User: The target is a DUF7716 domain-containing protein from Cystobacterineae, possibly just one domain of it: MSAEKFESLGQVLLAVDEDRTYGFALYMRDGPPWLESTECMFLERDVYSGDLPEAAANNGLRYILSGSHVFQVVNNARLQRPDVGVSGLVEALSFYFRNDAFILF
The starting design is an antibody Fv: VH: QVQLQQSGPELVRPGVSVKISCKGSGHNFTDYYTHWVRQSHVKSLEWIGVINSYSGKANYNQRFKGKATMTVDKSSSTAYLELARLTSEDSAIYYCSRSYRTKPKGLDYWGQGTTLTVSS VL: DIMLTQSPLSLPVSLGDQASISCRSSQGPLRKDGETFLEWYLQKPGQSPKLLIYKISERYSGVPDRFSGSGSGTDFILKISRVEAEDLGVYYCFQPYVGVNTFGGGTKLEIK

In silico complex, binder last:
């Protein structure tokens, strides 16, 4: 069971992988602009009720993107630039959120 | 092990209300959601709603709002379904089932069903 | 409303046959979350439904490996590689869709 505590967005983006995204989602206080240090939670979704997870609700967070979308953004960025840094991943995520499209480096 | 025991069959007249119980054992009741599902000859399986056994918060299928009320009693590990203003169209078998509260691992245990007959 | 359409409504088989049951959702992953979930249940005569598959393809504990689930988007399939007598009954798909949860109409697997 994952701990229900704040992480930085940079930590989440570096740690996300295909095995741990299905059924999860990214929750943050606000939409972009974001920084590597922006607080977030990466939590299992409440699929059957459709409510926010308790940790997100208790901390004033809202749904941002599914875990699958977060992984696809990170994977796409790394396929374009294998050495992309965390700030580049944050920019790629912000672009995807605003445009429903992958960034082009 | 894990068991959901439902209350016995009900035979009632139209216009009344009925309250069906679902008692859980062999697991930590508040770690799970309780779902209610009915089965009739005409409409097969219909999902009624889900209730969080810890918070008591219920989420209903829109078609059952005003008809169904779900509650829980944490101290007795029992979920309840109340059905109001019954008509013959409410005659069905009513099941309770459980799922993990957030994990999409299915409705893994089901009660034996409670037959409701609303006769005119 | 989301509708789940199962086909066929009745599937007569001989023991040992392969069987395929289809479930089609009226609502696909057009929502921003892009994820879909699907579950399969078997109800034998006189019994409560029993979970077979969750997350489209994950077999529940104790479910034989002759059962497999697949699909994406709006189209999902349950396959049984070698039908046994204990597999007979009515199969239901169920889609939890972020608080809008729906059963399919059922597919009866029967001998004939």
């Amino acid at each position: 069971m994952s701990a229900e505590k704040f992480e930085s967005l940079g930590q989440v983006l570096l740690a996300v992988d295909e095995d741990r995204t299905y059924g999860f989602a990214l929750y943050m206080r606000d939409g972009p602009p974001w920084l590597e240090s922006t607080e977030c939670m990466f939590l299992e979704r409440d699929v059957y009720s459709g409510d926010l997870p308790e940790a997100a609700a208790n901390n004033g967070l809202r749904y941002i993107l599914s875990g699958s979308h977060v992984f696809q953004v990170v994977n796409n960025a790394r396929l374009q630039r294998p050495d992309v840094g965390v700030s580049g991943l944050v920019e790629a995520l912000s672009f995807y959120f605003r445009n429903d499209a992958f960034i082009l480096f | 092990q894990v068991q959901l025991q439902q209350s016995g069959p009900e035979l009632v007249r139209p216009g009344v209300s009925v309250k069906i119980s679902c008692k859980g054992s062999g697991h930590n009741f508040t770690d799970y959601y309780t779902h209610w599902v009915r089965q009739s000859h005409v409409k097969s399986l219909e999902w009624i709603g889900v209730i969080n056994s810890y918070s008591g918060k219920a989420n209903y299928n829109q078609r059952f709002k005003g008809k169904a009320t779900m509650t829980v009693d944490k101290s007795s590990s029992t979920a309840y379904l109340e059905l109001a203003r019954l008509t013959s169209e409410d005659s069905a078998i009513y099941y309770c089932s459980r799922s993990y509260r957030t994990k999409p691992k299915g409705l893994d245990y089901w009660g034996q069903g409670t037959t409701l007959t609303v006769s005119s | 409303d989301i509708m789940l359409t199962q086909s066929p409504l009745s599937l007569p088989v001989s023991l040992g046959d392969q069987a395929s049951i289809s479930c089609r959702s009226s609502q696909g992953p057009l929502r921003k979350d892009g994820e879909t979930f699907l579950e399969w249940y078997l109800q034998k005569p006189g019994q409560s439904p029993k979970l077979l598959i969750y997350k489209i393809s994950e077999r529940y504990s104790g479910v034989p490996d002759r059962f497999s689930g697949s699909g994406s988007g709006t189209d999902f399939i349950l396959k049984i590689s070698r039908v046994e007598a204990e597999d007979l009954g009515v199969y239901y798909c169920f889609q939890p869709y972020v608080g809008v949860n729906t059963f399919g109409g059922g597919t009866k697997l029967e001998i004939k």
How does it sit?

Expert: All structures and binding effects here are computational predictions. Numbering is sequential along each chain, and residues not marked heavy or light are the target's.

The Fv grips the loop from R45 to D51. Y48 lies among heavy H35, S99 and L107 and light E39, F94 and P96. Heavy K57 and R101 form salt bridges with D51 and E54, while light CDR1 reaches Y22, G23, R45, S66, S68 and H69.

User: Take each design against the running best, keeping only improvements. What about heavy Y100K with light G99M?

Expert: Heavy Y100 grazes Y48, and light G99 shares a backbone hydrogen bond with V47. The pair is expected to reduce affinity sharply. No reliable pose emerges, so contacts cannot explain why.

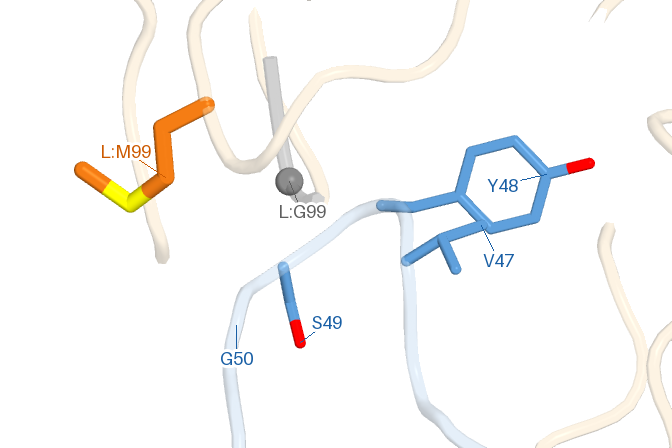
Light G99M beside target V47 to G50, with the old side chain gray, the new one orange and target residues blue. Here and below, any dashes link polar atoms that lie close in one sampled model; only those that persist from model to model count as bonds in the text.

User: And heavy Y54K with heavy P104N?

Expert: Heavy Y54 brushes E54, and heavy P104 rests on V47. This design is expected to enhance affinity and becomes the running best. The lysine forms a salt bridge with E54, while the asparagine hydrogen-bonds to E44 and the backbone of R45 and V47. Charge pairing and hydrogen bonds unavailable to proline could both help.

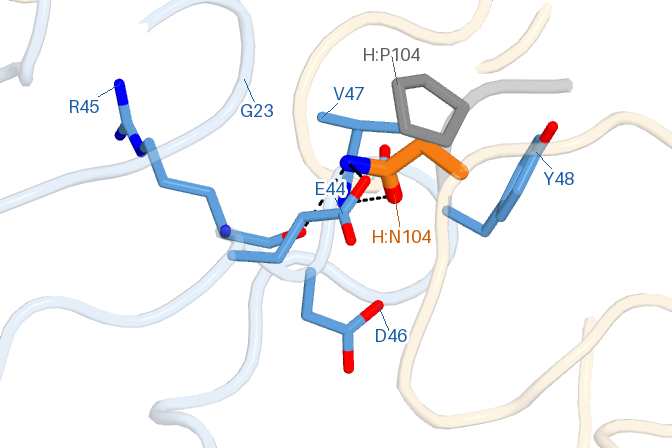
Heavy P104N with target G23 and E44 to Y48.

User: What do heavy K103R and light K32R do?

Expert: Heavy K103 skims E44 and Y48, and light K32 has a backbone hydrogen bond with H69. Predicted affinity is essentially unchanged, so neither mutation is kept. Both arginines repeat the lysines' contacts, apparently adding nothing.

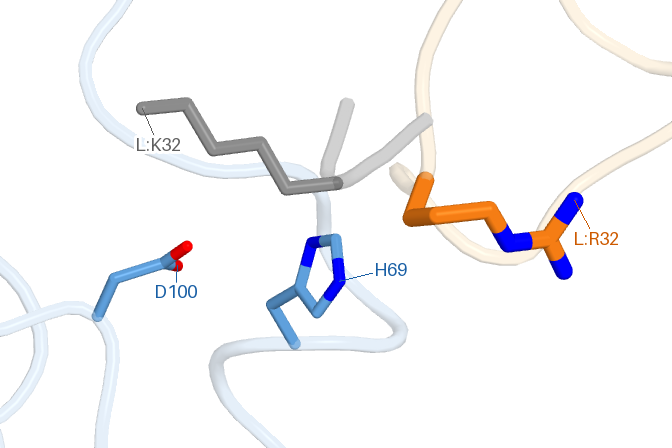
Light K32R near target H69 and D100.

User: How about heavy L107Y and light E39W?

Expert: Both original residues lie against Y48, and light E39 also hydrogen-bonds to it. A large reduction in affinity is expected. The replacements still touch Y48, but heavy G106 loses its bond there and heavy K54 leaves E54. The bulky rings may crowd the pocket and shift the Fv.

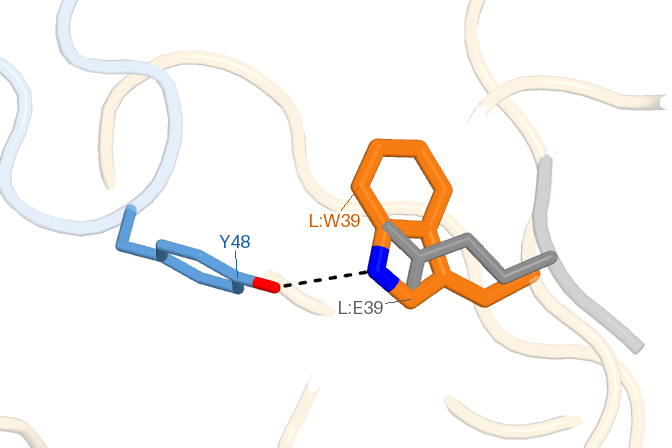
Light E39W beside target Y48.

User: Suppose light K32R comes with light V98N?

Expert: Light K32 bonds to H69, and light V98 to V47, each through backbone. Together the mutations are expected to enhance affinity, and both carry forward. The asparagine adds a hydrogen bond to R45. The arginine now reaches Y63, L65, S66 and F97, and both it and light R31 form salt bridges with D100. Since light K32R gave no gain with its earlier partner, the asparagine or the combination probably matters.

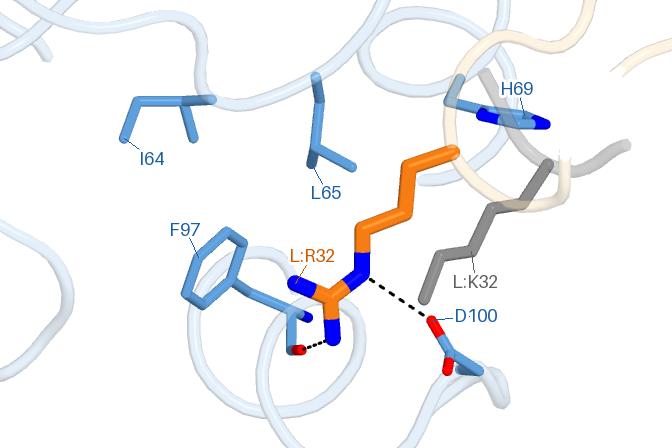
Light K32R among target I64, L65, H69, F97 and D100.

User: What of heavy Y33N, heavy S99T and light Y97N?

Expert: Heavy Y33 packs against D46, Y48 and S49, hydrogen-bonding to D46 and S49. Heavy S99 touches Y48, and light Y97 grazes V47. Enhanced affinity is expected, making this the running best. The threonine stays on Y48, both asparagines barely reach the target, and light G99 switches its backbone bond from V47 to Y48. The loop may settle better, though the contacts offer no clear explanation.

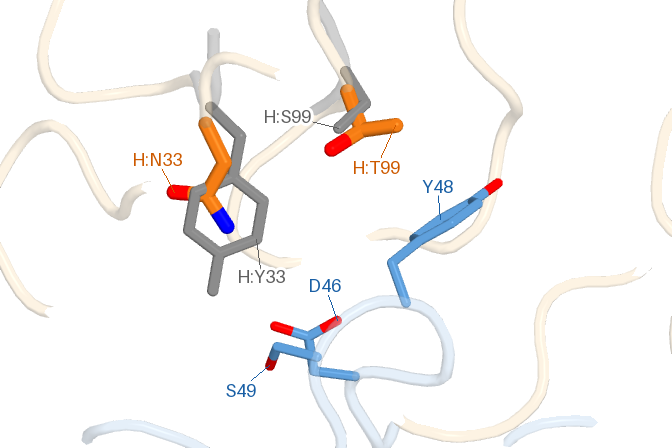
Heavy Y33N and S99T near target D46, Y48 and S49.

User: And light F37V, F94H and P96N?

Expert: Light F37 covers Y22, G23 and V47, light F94 meets Y48, and light P96 touches V47 and Y48. These are expected to reduce affinity greatly. The valine no longer reaches Y22 or G23, the histidine stays on Y48, and the asparagine bonds to the loop's backbone. That bonding probably cannot repay the lost nonpolar packing.

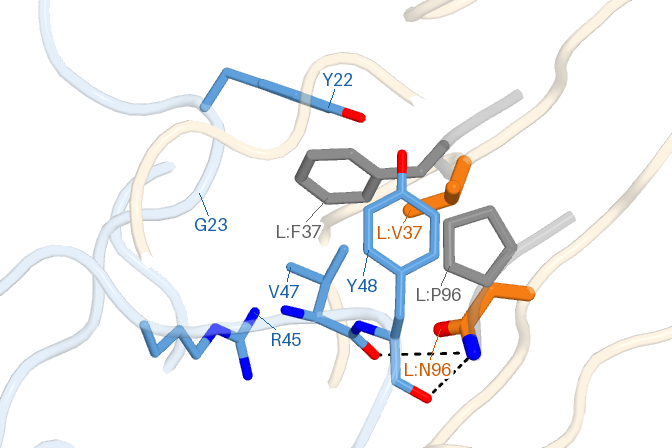
Light F37V and P96N with target Y22, G23, R45, V47 and Y48.

User: What happens with heavy T102S, heavy G106R and light F37N?

Expert: Heavy T102 brushes E44, heavy G106 bonds to Y48 through its backbone, and light F37 covers Y22, G23 and V47. The prediction is a steep reduction in affinity. All the replacements barely meet the target, and heavy N104 loses R45 and V47. Losing the aromatic ring or crowding the glycine's site could each be responsible.

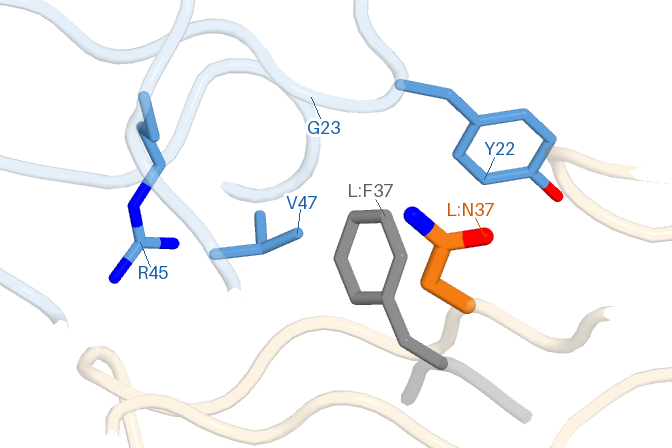
Light F37N near target Y22, G23, R45 and V47.

User: How do light R32H and N101K fare?

Expert: In the running best, light R32 packs against F97 and has a backbone bond with Y63, while light N101 bonds to the Y48 backbone. Affinity is expected to fall. Those bonds survive, but the histidine leaves F97. The lysine presses on Y48, perhaps displacing light F94 and N98, which lose contacts on that loop.

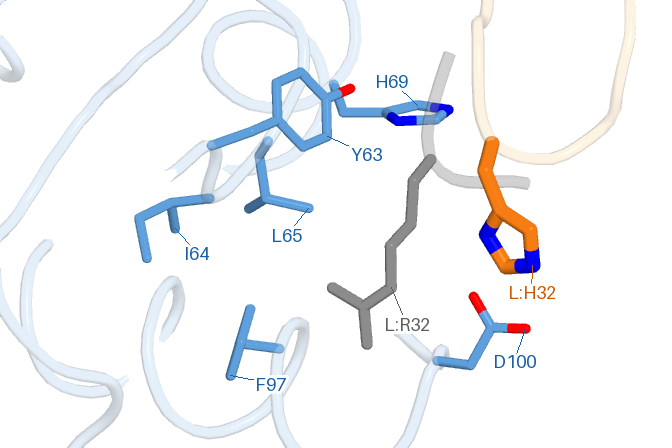
Light R32H with target Y63 to L65, H69, F97 and D100.

User: And heavy N104G with light R32K?

Expert: Heavy N104 hydrogen-bonds to E44, R45 and V47, and light R32 touches Y63 and F97. This design is expected to reduce affinity. The lysine keeps Y63 and trades F97 for D100, while the glycine only skims V47 and Y48. Light D33 also loses R45 and S66. The missing hydrogen bonds are a plausible cause.

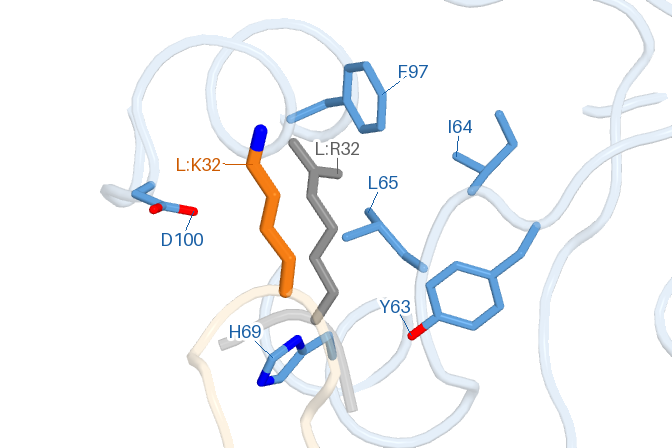
Light R32K with target Y63 to L65, H69, F97 and D100.

User: What about light E35Y and P96T?

Expert: Light E35 packs against Y22 and S68, bonds to the G23 backbone and forms a salt bridge with R45. Light P96 rests on V47 and Y48. Reduced affinity is expected. The threonine keeps the proline's contacts, and the tyrosine lies across Y22, G23, R45 and V47. Its packing seems a poor substitute for glutamate's charge and hydrogen bonding.

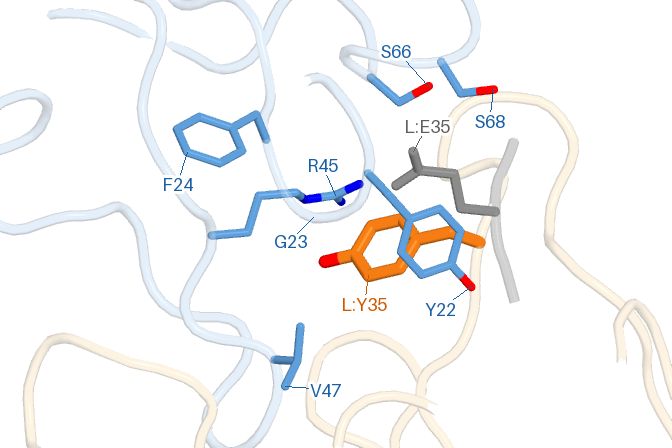
Light E35Y among target Y22, G23, R45, V47 and S68.

User: And light R32S, E35Y and G99M together?

Expert: Light R32 touches Y63 and F97, light E35 holds Y22, G23, R45 and S68, and light G99 bonds to the Y48 backbone. They are expected to reduce affinity. The serine only grazes H69, and the tyrosine finds no stable contact. The methionine keeps the backbone bond and adds packing on S49, so suspicion falls more on the lost glutamate.

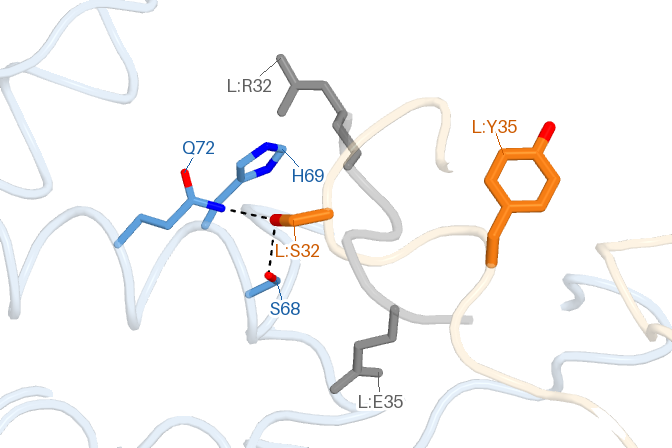
Light R32S and E35Y near target S68, H69 and Q72, with the old binder overlaid on the new pose.

User: What do light R31S, R32T and D33Y do?

Expert: Light R31 touches H69 and D100, and light R32 touches Y63 and F97. Light D33 has a salt bridge with R45 and a backbone bond with S66. The set is expected to enhance affinity and becomes the running best. The serine and threonine make little or no contact, but the tyrosine packs against R45, Y63 and S66, keeping the backbone bond. Its broad ring may outweigh the lost salt bridge.

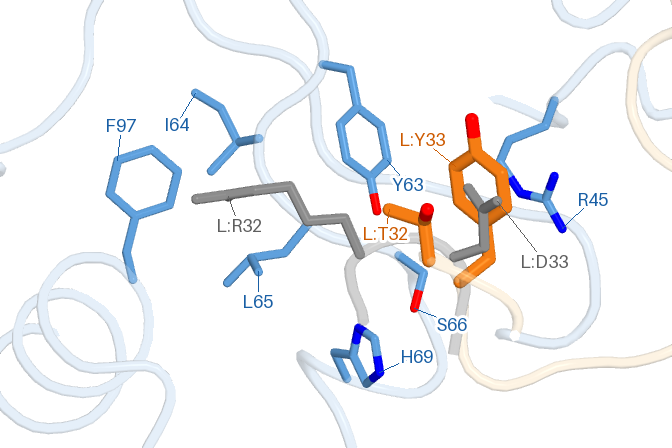
Light D33Y and R32T with target R45, Y63 to S66, H69 and F97.

User: How about heavy N104S with light Y33D?

Expert: Heavy N104 bonds to E44, R45 and V47, and light Y33 lies on R45, Y63 and S66. Here affinity is expected to drop. The serine keeps the bonds involving backbone but loses side-chain bonding and packing with E44. The aspartate regains the R45 salt bridge and bonds to Y63 and H69, yet may cover this patch less well than a ring.

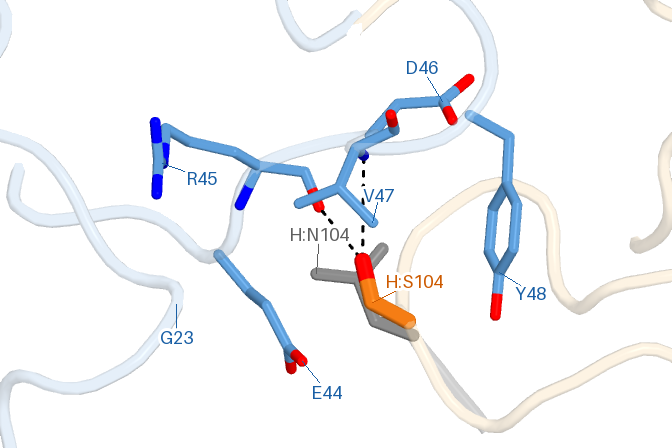
Heavy N104S with target G23 and E44 to Y48.

User: And heavy G106M with light E35D?

Expert: Heavy G106 bonds to Y48, and light E35 holds Y22, G23, R45 and S68. The pair is expected to reduce affinity substantially. The methionine loses the Y48 bond, as arginine did, suggesting little room for a side chain. The shorter aspartate keeps its hydrogen bonds but misses R45. Heavy CDR2 also loses packing on S49, D51 and E54.

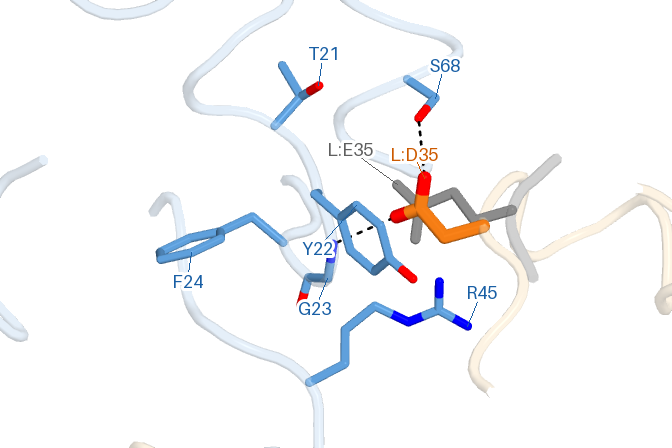
Light E35D among target T21 to F24, R45 and S68.

User: What of light Y33D, G34E and N98V?

Expert: Light Y33 packs against R45, Y63 and S66, and light G34 skims S68 and H69. Light N98 bonds to R45 and V47 and touches G50. The predictions point to reduced affinity. The aspartate pairs with R45 but leaves Y63, the glutamate finds no lasting partner, and the valine cannot hydrogen-bond to R45. Undoing earlier mutations at light 33 and 98 may both cost something.

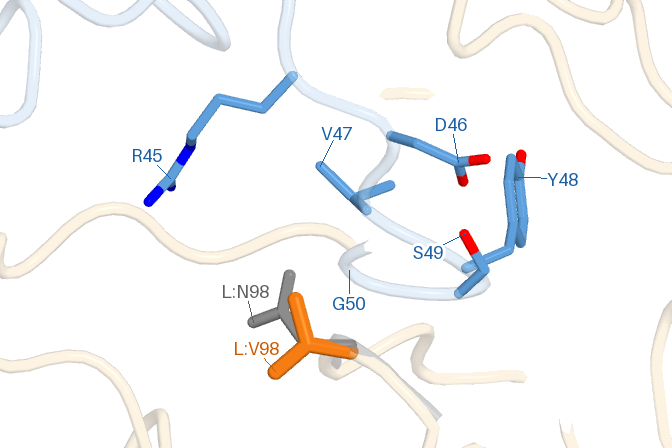
Light N98V beside target R45 to G50.

User: And heavy L107F with light G34F?

Expert: Heavy L107 packs against Y48, and light G34 skims S68 and H69. This combination is expected to reduce affinity. Heavy F107 has no stable target contact, light F34 only brushes H69, and light Y33 loses its packing on S66. Neither ring appears to fit usefully.

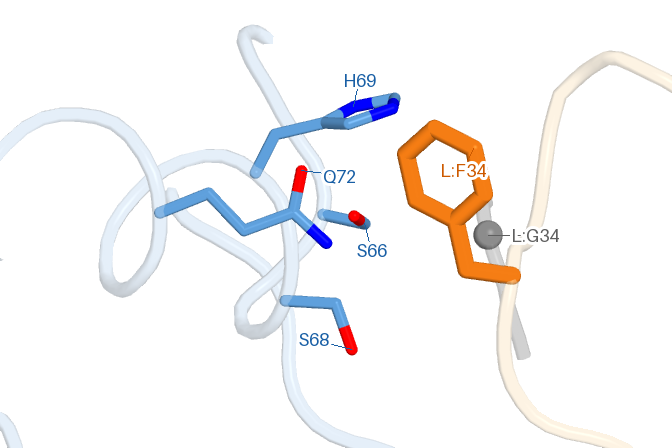
Light G34F near target S66, S68, H69 and Q72.

User: Which design is best overall?

Expert: The one carrying heavy Y33N, Y54K, S99T and P104N with light R31S, K32T, D33Y, Y97N and V98N. Its interface is confidently modelled, and it is expected to enhance affinity greatly over the start.

Its sequence is: VH: QVQLQQSGPELVRPGVSVKISCKGSGHNFTDYNTHWVRQSHVKSLEWIGVINSKSGKANYNQRFKGKATMTVDKSSSTAYLELARLTSEDSAIYYCSRTYRTKNKGLDYWGQGTTLTVSS VL: DIMLTQSPLSLPVSLGDQASISCRSSQGPLSTYGETFLEWYLQKPGQSPKLLIYKISERYSGVPDRFSGSGSGTDFILKISRVEAEDLGVYYCFQPNNGVNTFGGGTKLEIK

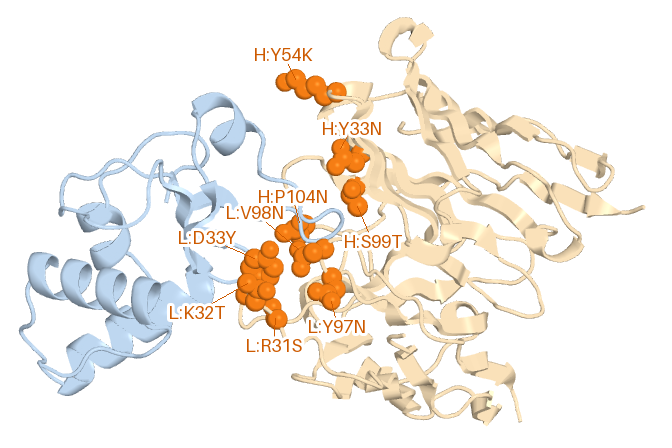
The final complex, with the target pale blue, the binder pale orange and side chains that differ from the start as orange spheres.

User: What does this target want from a binder?

Expert: Mutations came in groups, so individual roles are inferred. The predictions favor a snug pocket for Y48: nonpolar packing from heavy L107 and light F94 and P96, a hydrogen bond from light E39, and glycine at heavy 106. They favor asparagines at heavy 104 and light 98 and 101 to hydrogen-bond along E44 to Y48.

Around that core, they favor positive side chains at heavy 54, 57 and 101 facing D51 and E54, and glutamate at light 35, long enough to reach R45. Aromatic rings suit light 37, over Y22, G23 and V47, and light 33, over R45, Y63 and S66.

They disfavor extra bulk around Y48, replacing glycine at light 34 or heavy 106, and giving up those aromatic rings for smaller side chains, even when a salt bridge comes in return.